Designing an antibody against a RelE/ParE family toxin

The binder covers two helical stretches of the target and the loop between them, a surface where charged side chains are interspersed with nonpolar ones. The target is a type II toxin-antitoxin system RelE/ParE family toxin from Alphaproteobacteria, possibly a single domain of it, and the binder is an antibody Fv. All structures and outcomes here are model predictions, not experimental results.

Target sequence: MQPPVNVLQACFYMSKSGRQPVREWLLEMTREDRPTIGEDIKTLEYCWPVGMPRCRAIKGVRHMYEVRSNISDGRTARVLFLLNGGQMVLLHGFLK

Starting design: VH: EVQLEQSGAELMKPGASVKISCKATGYDLTKNDMEWIKQRPGHSLEWIGEIYLGLNLIYYNEKVKGKVTFTADASSNTAYMQLSSLTSEDSAVYYCARWDIDGHYWGQGTTLTVSS VL: DIELTQSPATLSVTPGDSVSLSCRASQSVENRFHWYQQKSHESPRLLIKYVSTLQSGIPSRFSGSGSGTDFTLSINSVETEDFGVYFCQQDYKRRVTFGGGTKLDIK

This is the structural model for those sequences.
């Protein structure tokens, strides 16, 4: 049985044109890296609040955070999200 | 040990629908992509698409044009592929697979025969 | 889609021979390139991942090389258990493709 219900629920931001940037970005990630990013997002869903190094608050923007994933080749994937009433609204993904 | 066990062979008539199951053991299927692959007799492998249940990410190869629907049941650790409006071109062996950095794991295959 | 062209289509050899199988991609796949073996009535078995990395449990007589668009699977001293069909695979972008296969037959 799945134990505790999600503390947060992740969802993909949808632009006015109907595009979901983080969803599209994840589909272009490798099959090794996509699950790593997905599992880090799910950790926030179940274990919120989560601090560094996994998640940090964005300075100067209330309720905005980034989740950070260590992926292949020593790179870090970062996904910006906004907290809204128990939802993690996934806004933007990028590599650093 | 990761294992993928698929449902048994199916003999179907044109126009019908069929649902093939893929039960995972040795890992939680919600934590990795599940791949689906078709192989017609005497032909190479054709990738159908993938599902990552953790974030409900589904991608279908454009060549399957509404033929295929992926679903999964986390509680039974089982993925499903439904094929609709069957034709003789759908006769093939279908595989589920998990591809990861430590290895590529394949189900045993499900043979579908569509015969009028 | 990225097309993979395998050659030759069939290769007939005697056990003990050394062979090379070729796979050419229509555009660069970087190192997202893998080799499979498939025996009659079996699922594909991964031999080589990421161009040249031998999968655990695969005999060292198998090796892979190449880069970008040209890739080679080599088998030193073919054994009777090696006969079957060999496929190349790329997973560079979202869409996965496989080569048409090379059948390795006993002479």
């Amino acid at each position: 049985m799945q134990p505790p219900v999600n503390v947060l629920q992740a969802c993909f931001y949808m632009s006015k044109s109907g595009r979901q940037p983080v969803r599209e970005w994840l589909l272009e990630m490798t099959r090794e890296d996509r699950p790593t990013i997905g599992e880090d997002i799910k950790t926030l869903e179940y274990c919120w609040p989560v601090g560094m190094p996994r998640c940090r608050a964005i300075k100067g923007v209330r309720h905005m955070y980034e989740v950070r994933s260590n992926i292949s080749d020593g790179r870090t994937a970062r996904v910006l999200f906004l907290l809204n009433g128990g939802q993690m609204v996934l806004l933007h993904g990028f590599l650093k | 040990e990761v294992q993928l066990e698929q449902s048994g062979a199916e003999l179907m008539k044109p126009g019908a629908s069929v649902k093939i199951s893929c039960k995972a053991t040795g890992y939680d299927l919600t934590k990795n992509d599940m791949e689906w692959i078709k192989q017609r007799p005497g032909h190479s492998l054709e990738w159908i698409g993938e599902i990552y249940l953790g974030l409900n990410l589904i991608y279908y190869n454009e060549k399957v044009k509404g033929k295929v629907t992926f679903t999964a049941d986390a509680s039974s650790n089982t993925a499903y592929m439904q094929l609709s409006s069957l034709t003789s071109e759908d006769s093939a062996v279908y595989y589920c697979a998990r591809w990861d950095i430590d290895g590529h794991y394949w189900g045993q295959g499900t043979t579908l025969t569509v015969s009028s | 889609d990225i097309e993979l062209t395998q050659s030759p289509a069939t290769l007939s050899v005697t056990p003990g021979d050394s062979v090379s199988l070729s796979c050419r991609a229509s555009q660069s796949v970087e190192n997202r390139f893998h080799w499979y073996q498939q025996k009659s009535h079996e699922s594909p078995r991964l031999l080589i991942k990421y161009v040249s990395t031998l999968q655990s449990g695969i005999p060292s007589r198998f090796s892979g090389s190449g880069s970008g668009t040209d890739f080679t699977l080599s088998i030193n001293s073919v054994e009777t258990e090696d006969f079957g069909v060999y496929f190349c695979q790329q997973d560079y972008k979202r869409r996965v493709t496989f080569g048409g296969g090379t059948k390795l037959d006993i002479k």

H: and L: mark the binder's heavy and light chains, and residues without a prefix belong to the target. Numbering runs sequentially along each chain, not by an antibody scheme.

At the outset, CDR-H1 and CDR-H2 lie against the helices, while the light chain meets Glu28 and the loop from Thr30 to Glu32. H:Glu35 forms a salt bridge with Arg31, H:Asp33 with Arg34, and H:Glu50 with both. Each step mutates the running best, initially the starting design, and is compared with it.

1. What does H:L57V do, given that this CDR-H2 leucine rests against Phe12, Arg23, Leu26 and Arg34? It is predicted to weaken binding greatly, and the starting design stays. The model cannot place the variant reliably, so its contacts are unknown. Valine is also nonpolar, but it is shorter and branches near the backbone, so it probably cannot reach across this patch.

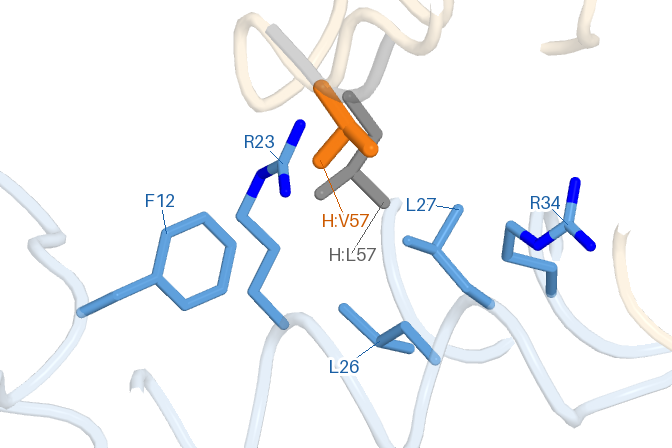
H:L57V beside Phe12, Arg23, Leu26, Leu27 and Arg34, with the old side chain gray, the new one orange and target residues blue. These views use one predicted model apiece and draw its polar contacts as dashes; a bond that most other predictions lack is treated as absent in the text.

2. H:Trp99 in CDR-H3 and L:Lys93 in CDR-L3 only graze Arg31, so how does H:W99E/L:K93Q fare? The result is a large predicted loss, with no dependable pose, and the pair is dropped. Such light contacts do not explain it. The tryptophan may support the surrounding loops, but either mutation could be responsible.

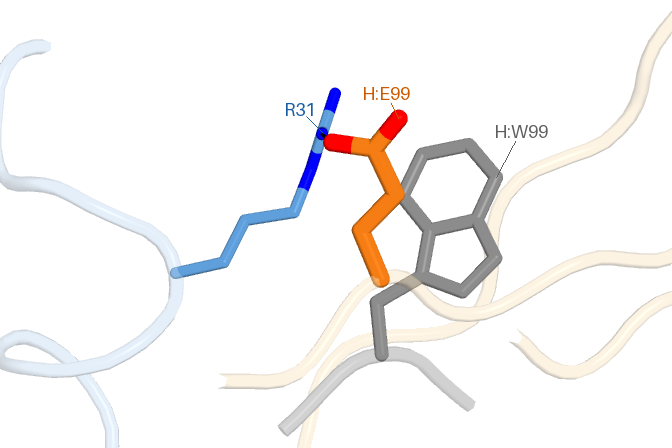
H:W99E with the target's Arg31.

3. What follows from H:G54V/L55E in CDR-H2, where the glycine brushes Lys42 and the leucine lies on Gly38 and Ile41? The variant is predicted to bind much more weakly and is set aside, its placement uncertain. A carboxylate would plausibly suit the leucine's nonpolar site poorly, though the valine may contribute too.

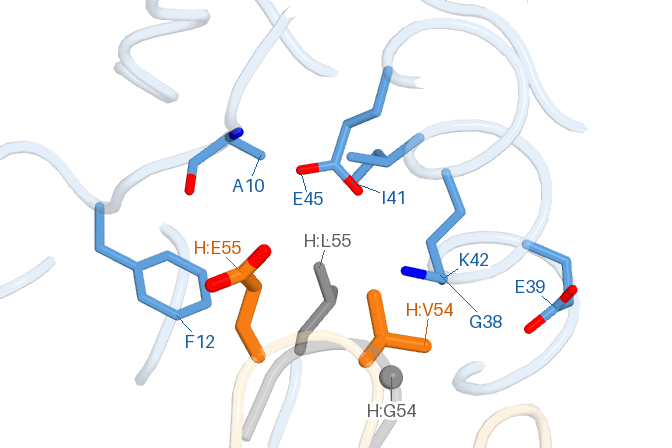
H:G54V/L55E laid onto the earlier pose, near Gly38, Glu39, Ile41 and Lys42.

4. L:Val96 in CDR-L3 makes only marginal contact with Arg31; what comes of L:V96I? It brings a large predicted gain and becomes the running best. The isoleucine now sits against Arg31, H:Leu57 and H:Tyr59 reach Leu27, and L:Lys93 meets Glu28. H:Leu57 leaves Leu26, and H:Tyr52 loses its hydrogen bond to the Glu39 backbone. The extra carbon probably fills space beside the arginine and lets the interface settle differently.

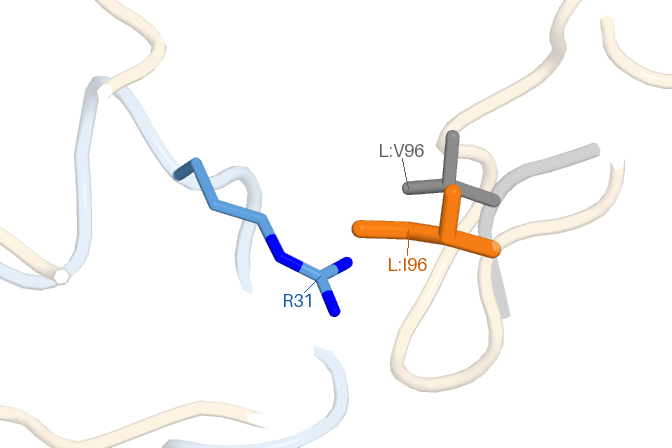
L:V96I with the target's Arg31.

5. In CDR-H2, H:Ile58 hydrogen-bonds to Arg23 through its backbone and H:Tyr59 leans on Leu27, so what is the effect of H:I58M/Y59F? Binding is predicted to weaken sharply, and the pair is not kept. No reliable pose emerges. In principle both contacts could survive these substitutions, so they offer no clear explanation.

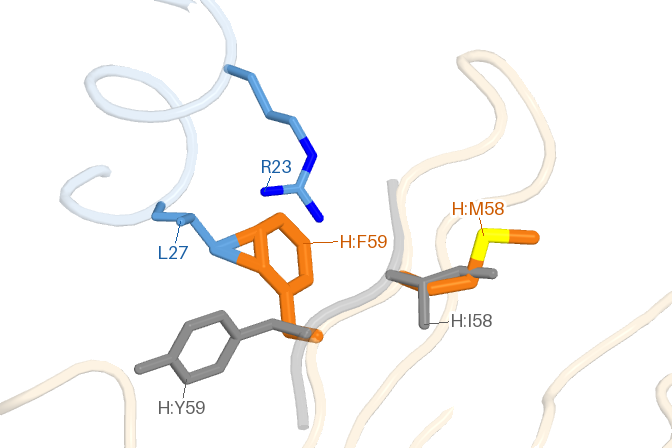
H:I58M/Y59F with Arg23 and Leu27.

6. How does H:D33I/L:R32Y perform, when H:Asp33 in CDR-H1 pairs with Arg34, and L:Arg32 in CDR-L1 touches Thr30 and pairs with Glu32? It is predicted to bind more weakly, leaving the running best unchanged. The isoleucine contacts Arg31, Arg34 and Pro35, and the tyrosine stays on Thr30, but both salt bridges are gone. The added nonpolar contact apparently does not make up for them.

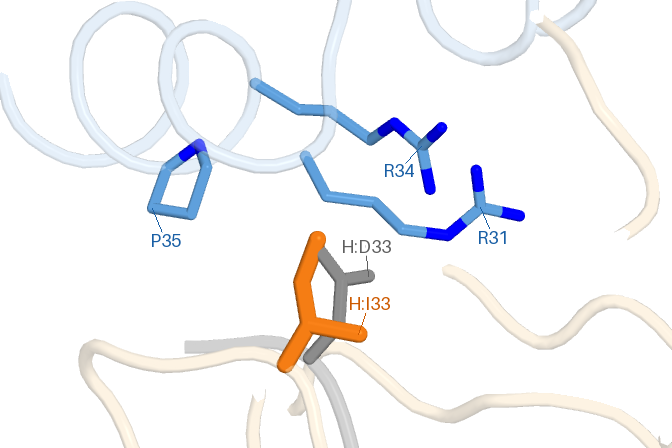
H:D33I with Arg31, Arg34 and Pro35.

7. What happens with H:D33V alone, replacing the same partner of Arg34? This is a predicted loss, and the aspartate stays. Valine touches Arg31 and Pro35 but gives up both the salt bridge and the packing against Arg34. In this background, losing hold of that arginine seems to be the cost.

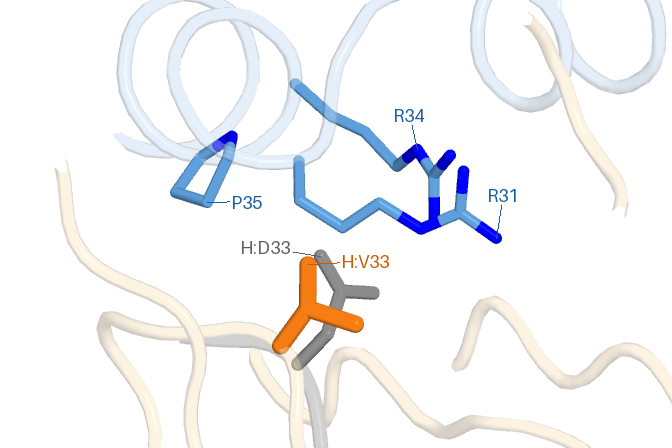
H:D33V with Arg31, Arg34 and Pro35.

8. What about H:T30Q/K31H/D33W/L:R94I? In CDR-H1, H:Thr30 skims Glu39 and Lys42, H:Lys31 touches Glu39, and H:Asp33 pairs with Arg34. L:Arg94 in CDR-L3 forms salt bridges with Glu24 and Glu28, lies on Leu27, and makes hydrogen bonds with Glu24 and Arg31. The variant is predicted to bind far more weakly and is discarded, with no trustworthy pose. Isoleucine cannot supply the arginine's charge pairing, a likely cost, although no mutation is isolated.

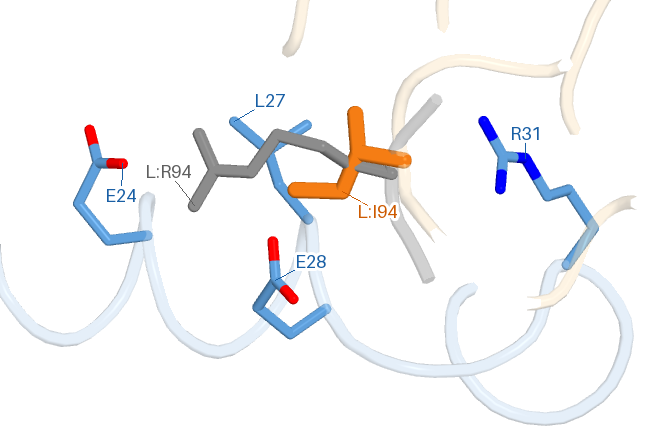
L:R94I laid onto the earlier pose, with Glu24, Leu27, Glu28 and Arg31.

9. Where does H:D33E/L55G/L:K93Y/R94K lead? It alters H:Asp33 at Arg34, H:Leu55 at Gly38 and Ile41, L:Lys93 at Glu28 and Arg31, and L:Arg94 with its salt bridges to Glu24 and Glu28. A large predicted loss rules it out, and the model finds no settled arrangement. Keeping the charges at H:33 and L:94 does not rescue the set, perhaps because their geometry changes, or because glycine removes the leucine's packing.

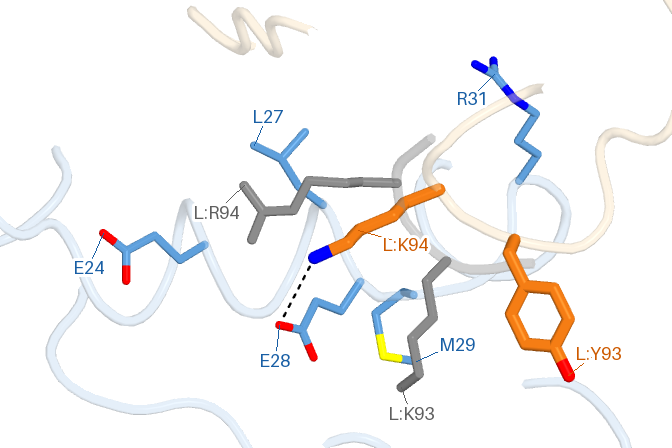
L:K93Y/R94K with Glu24, Leu27, Glu28, Met29 and Arg31.

10. With H:Asp33 paired to Arg34 and H:Tyr59 against Leu27, what does H:D33F/Y59Q yield? It is predicted to weaken binding greatly and goes no further. Phenylalanine still touches Arg34 and glutamine still touches Leu27, but the salt bridge disappears and H:Leu57 loses contact with Arg34. The ring may crowd that arginine, and glutamine may be a poorer partner for a leucine.

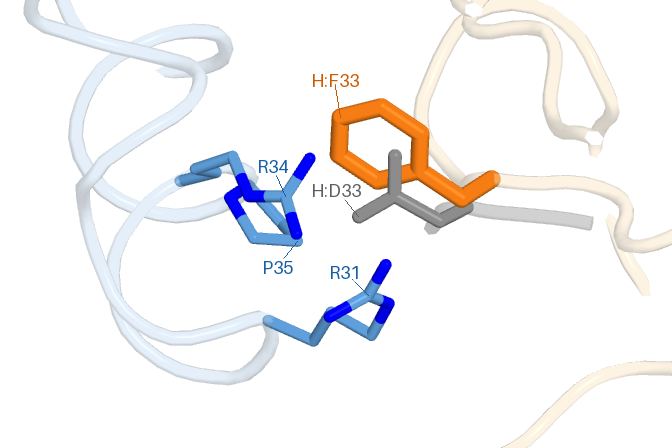
H:D33F with Arg31, Arg34 and Pro35.

11. H:Lys31 meets Glu39, H:Tyr52 covers Gly38, H:Leu55 lies on Gly38 and Ile41, and L:Arg95 has no lasting target contact; how does H:K31Q/Y52P/L55Y/L:R95G turn out? The predicted loss is large, so the running best stands. The variant cannot be positioned with confidence. Proline removes a ring from the helix face and may distort CDR-H2, though the other mutations could matter as much.

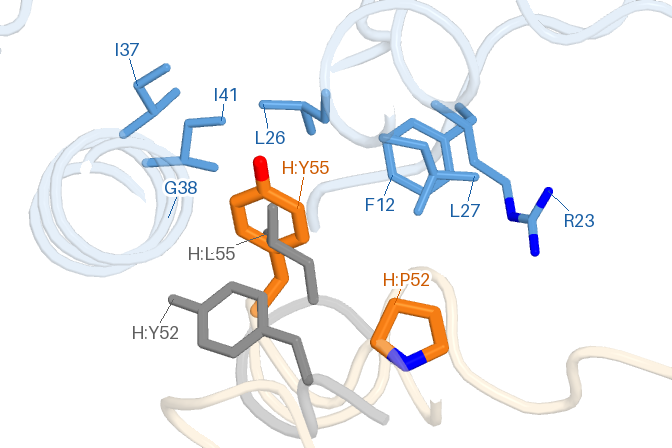
H:Y52P/L55Y with target residues including Phe12, Ile37, Gly38 and Ile41.

12. What results from H:D33W/Y52V/Y59V/L:K93H, whose original residues contact Arg34, Gly38, Leu27, and Glu28 with Arg31, respectively? The set is predicted to bind much more weakly and is abandoned, without a credible pose. Shrinking both tyrosines could leave gaps while tryptophan crowds Arg34, but these effects cannot be separated.

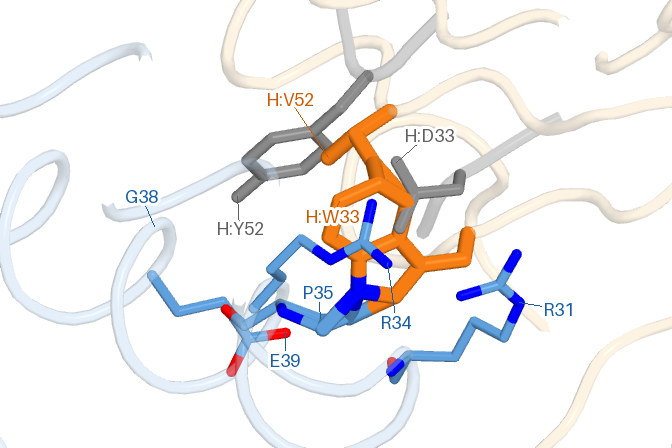
H:D33W/Y52V with Arg31, Arg34, Pro35, Gly38 and Glu39.

13. H:Gly54 just brushes Lys42, and H:Asp100 in CDR-H3 just brushes Glu32, so what does H:G54L/D100S do? It is predicted to strengthen binding and becomes the running best. Leucine lies against Glu39 and Lys42 and hydrogen-bonds to Lys42 through its backbone, while serine makes no persistent contact. H:Tyr52 gains contact with Arg34 and a hydrogen bond to the Pro35 backbone, though H:Lys31 leaves Glu39. Covering more of the helix may help, as may removing a negative charge near Glu32.

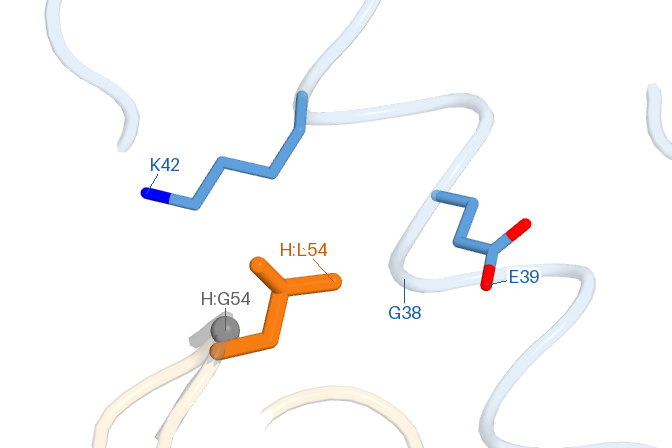
H:G54L with Gly38, Glu39 and Lys42.

14. H:Trp99 has no stable contact with the target at this point; what is the effect of H:W99V? Binding is predicted to weaken greatly, and tryptophan is retained. Valine only grazes Arg31. H:Asp33 loses its packing against Arg31 and L:Arg94 its bonds to Glu24, although H:Glu35 and H:Leu57 gain contacts. Together with step 2, this suggests that the large ring shapes the binding site from within.

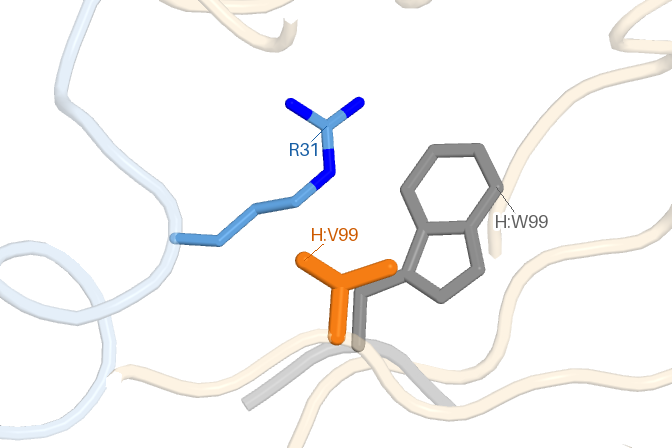
H:W99V with the target's Arg31.

15. What comes of H:D33V/Y52F/L53P/I101K? H:Asp33 touches Arg31 and pairs with Arg34, while H:Tyr52 covers Arg34, Pro35 and Gly38 and hydrogen-bonds to the Pro35 backbone. H:Leu53 has no regular target contact, and H:Ile101 in CDR-H3 skims Glu32. The variant is predicted to bind more tightly and takes over as the running best. Valine lies against both arginines, phenylalanine keeps the ring contacts without the hydrogen bond, proline stays clear of the target, and lysine rests on Glu32. Lysine may complement that acid, and proline may stiffen CDR-H2. Unlike in step 7, valine keeps contact with Arg34, but no single mutation can be credited.

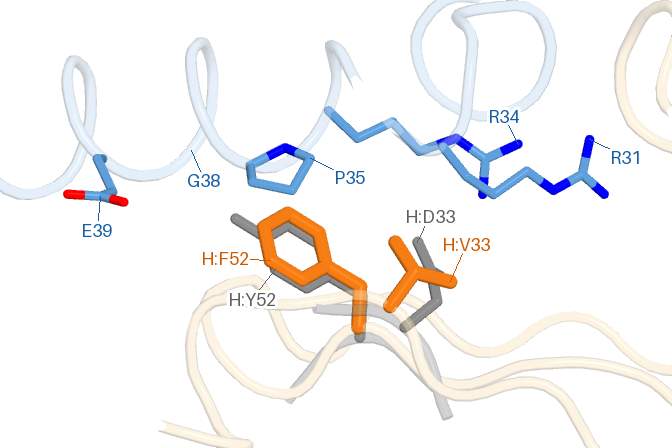
H:D33V/Y52F with Arg31, Arg34, Pro35, Gly38 and Glu39.

16. Now that H:Val33 lies against Arg31 and Arg34, and the H:Ile58 backbone still bonds to Arg23, how does H:V33D/I58E fare? It gives a large predicted loss and is not adopted. Aspartate restores the salt bridge to Arg34 but loses the packing on Arg31, and glutamate keeps the backbone bond. Aspartate may no longer suit the altered surroundings, or the isoleucine, also replaced in step 5, may support its loop.

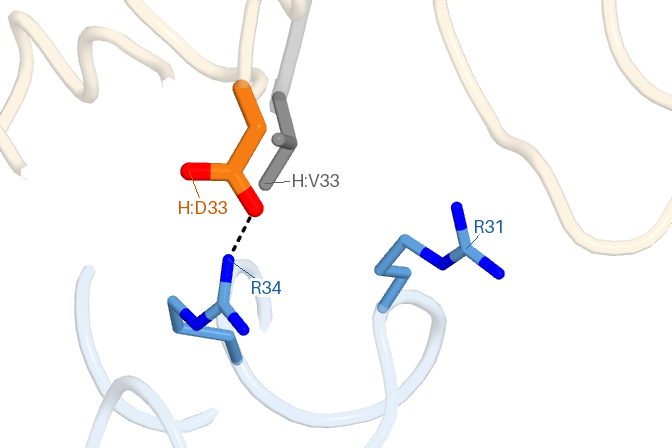
H:V33D with Arg31 and Arg34.

17. What does H:V33L/L:Y50F change, with the valine on both arginines and the CDR-L2 tyrosine only just reaching Glu32? Predicted binding is about the same, so the running best remains. Leucine adds contact with Pro35, phenylalanine stays marginal at Glu32, and L:Lys93 gains a salt bridge to Glu28. There appears to be room for leucine here, but extra contacts need not bring a gain.

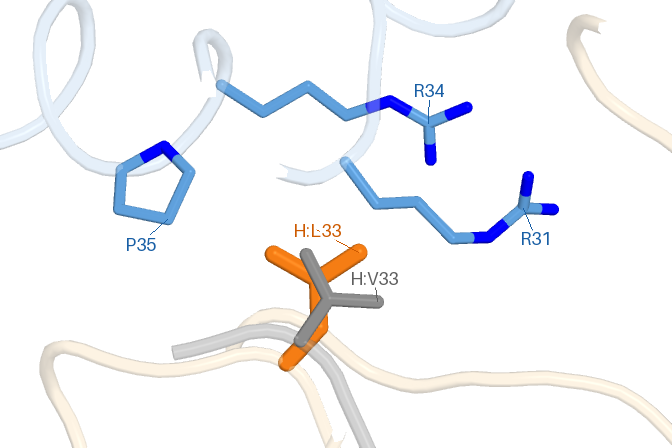
H:V33L with Arg31, Arg34 and Pro35.

18. How does H:Y59F do by itself, given the tyrosine's contact with Leu27? Predicted binding is essentially unchanged, and the mutation is not carried forward. Phenylalanine keeps the contact, so the hydroxyl seems dispensable. This points toward H:I58M as the problem in step 5, although the background has since changed.

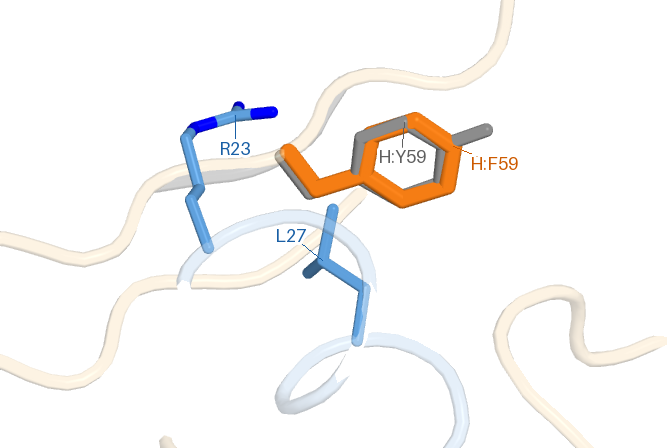
H:Y59F with Arg23 and Leu27.

The best design overall comes from step 15 and carries H:D33V/Y52F/L53P/G54L/D100S/I101K/L:V96I. It is predicted to bind much more tightly than the starting design, with a confidently modelled interface.

Final design: VH: EVQLEQSGAELMKPGASVKISCKATGYDLTKNVMEWIKQRPGHSLEWIGEIFPLLNLIYYNEKVKGKVTFTADASSNTAYMQLSSLTSEDSAVYYCARWSKDGHYWGQGTTLTVSS VL: DIELTQSPATLSVTPGDSVSLSCRASQSVENRFHWYQQKSHESPRLLIKYVSTLQSGIPSRFSGSGSGTDFTLSINSVETEDFGVYFCQQDYKRRITFGGGTKLDIK

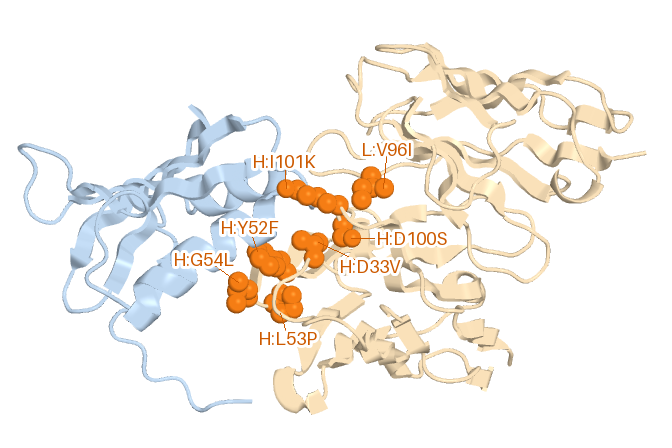
The whole final complex, with the target pale blue, the binder pale orange and side chains that differ from the start as orange spheres.

The predictions favor a binder that meets Arg31 and Arg34 with both charge and nonpolar packing. H:Glu35 and H:Glu50 supply the salt bridges, while L:Ile96, H:Trp99 and H:Val33 lie against Arg31. Isoleucine at L:96 is the clearest single gain. H:33 depends on context: aspartate beats valine early on, whereas valine or leucine serves in the later background.

Along the helices, the favored designs use nonpolar side chains with enough reach: H:Leu57 against Arg23, Leu26 and Leu27, tyrosine or phenylalanine at H:59 on Leu27, an aromatic ring at H:52 over Pro35 and Gly38, and leucines at H:54 and H:55 around Gly38. The target's acids face positive residues, with L:Arg94 at Glu24 and Glu28, L:Lys93 at Glu28, and L:Arg32 and H:Lys101 at Glu32, though none of these is tested alone.

The predictions argue most directly against shrinking H:Leu57 or H:Trp99 to valine. Aromatic rings at H:33 and replacements of H:Leu55, H:Ile58 or L:Arg94 also warrant caution, since they appear only in combinations with large predicted losses.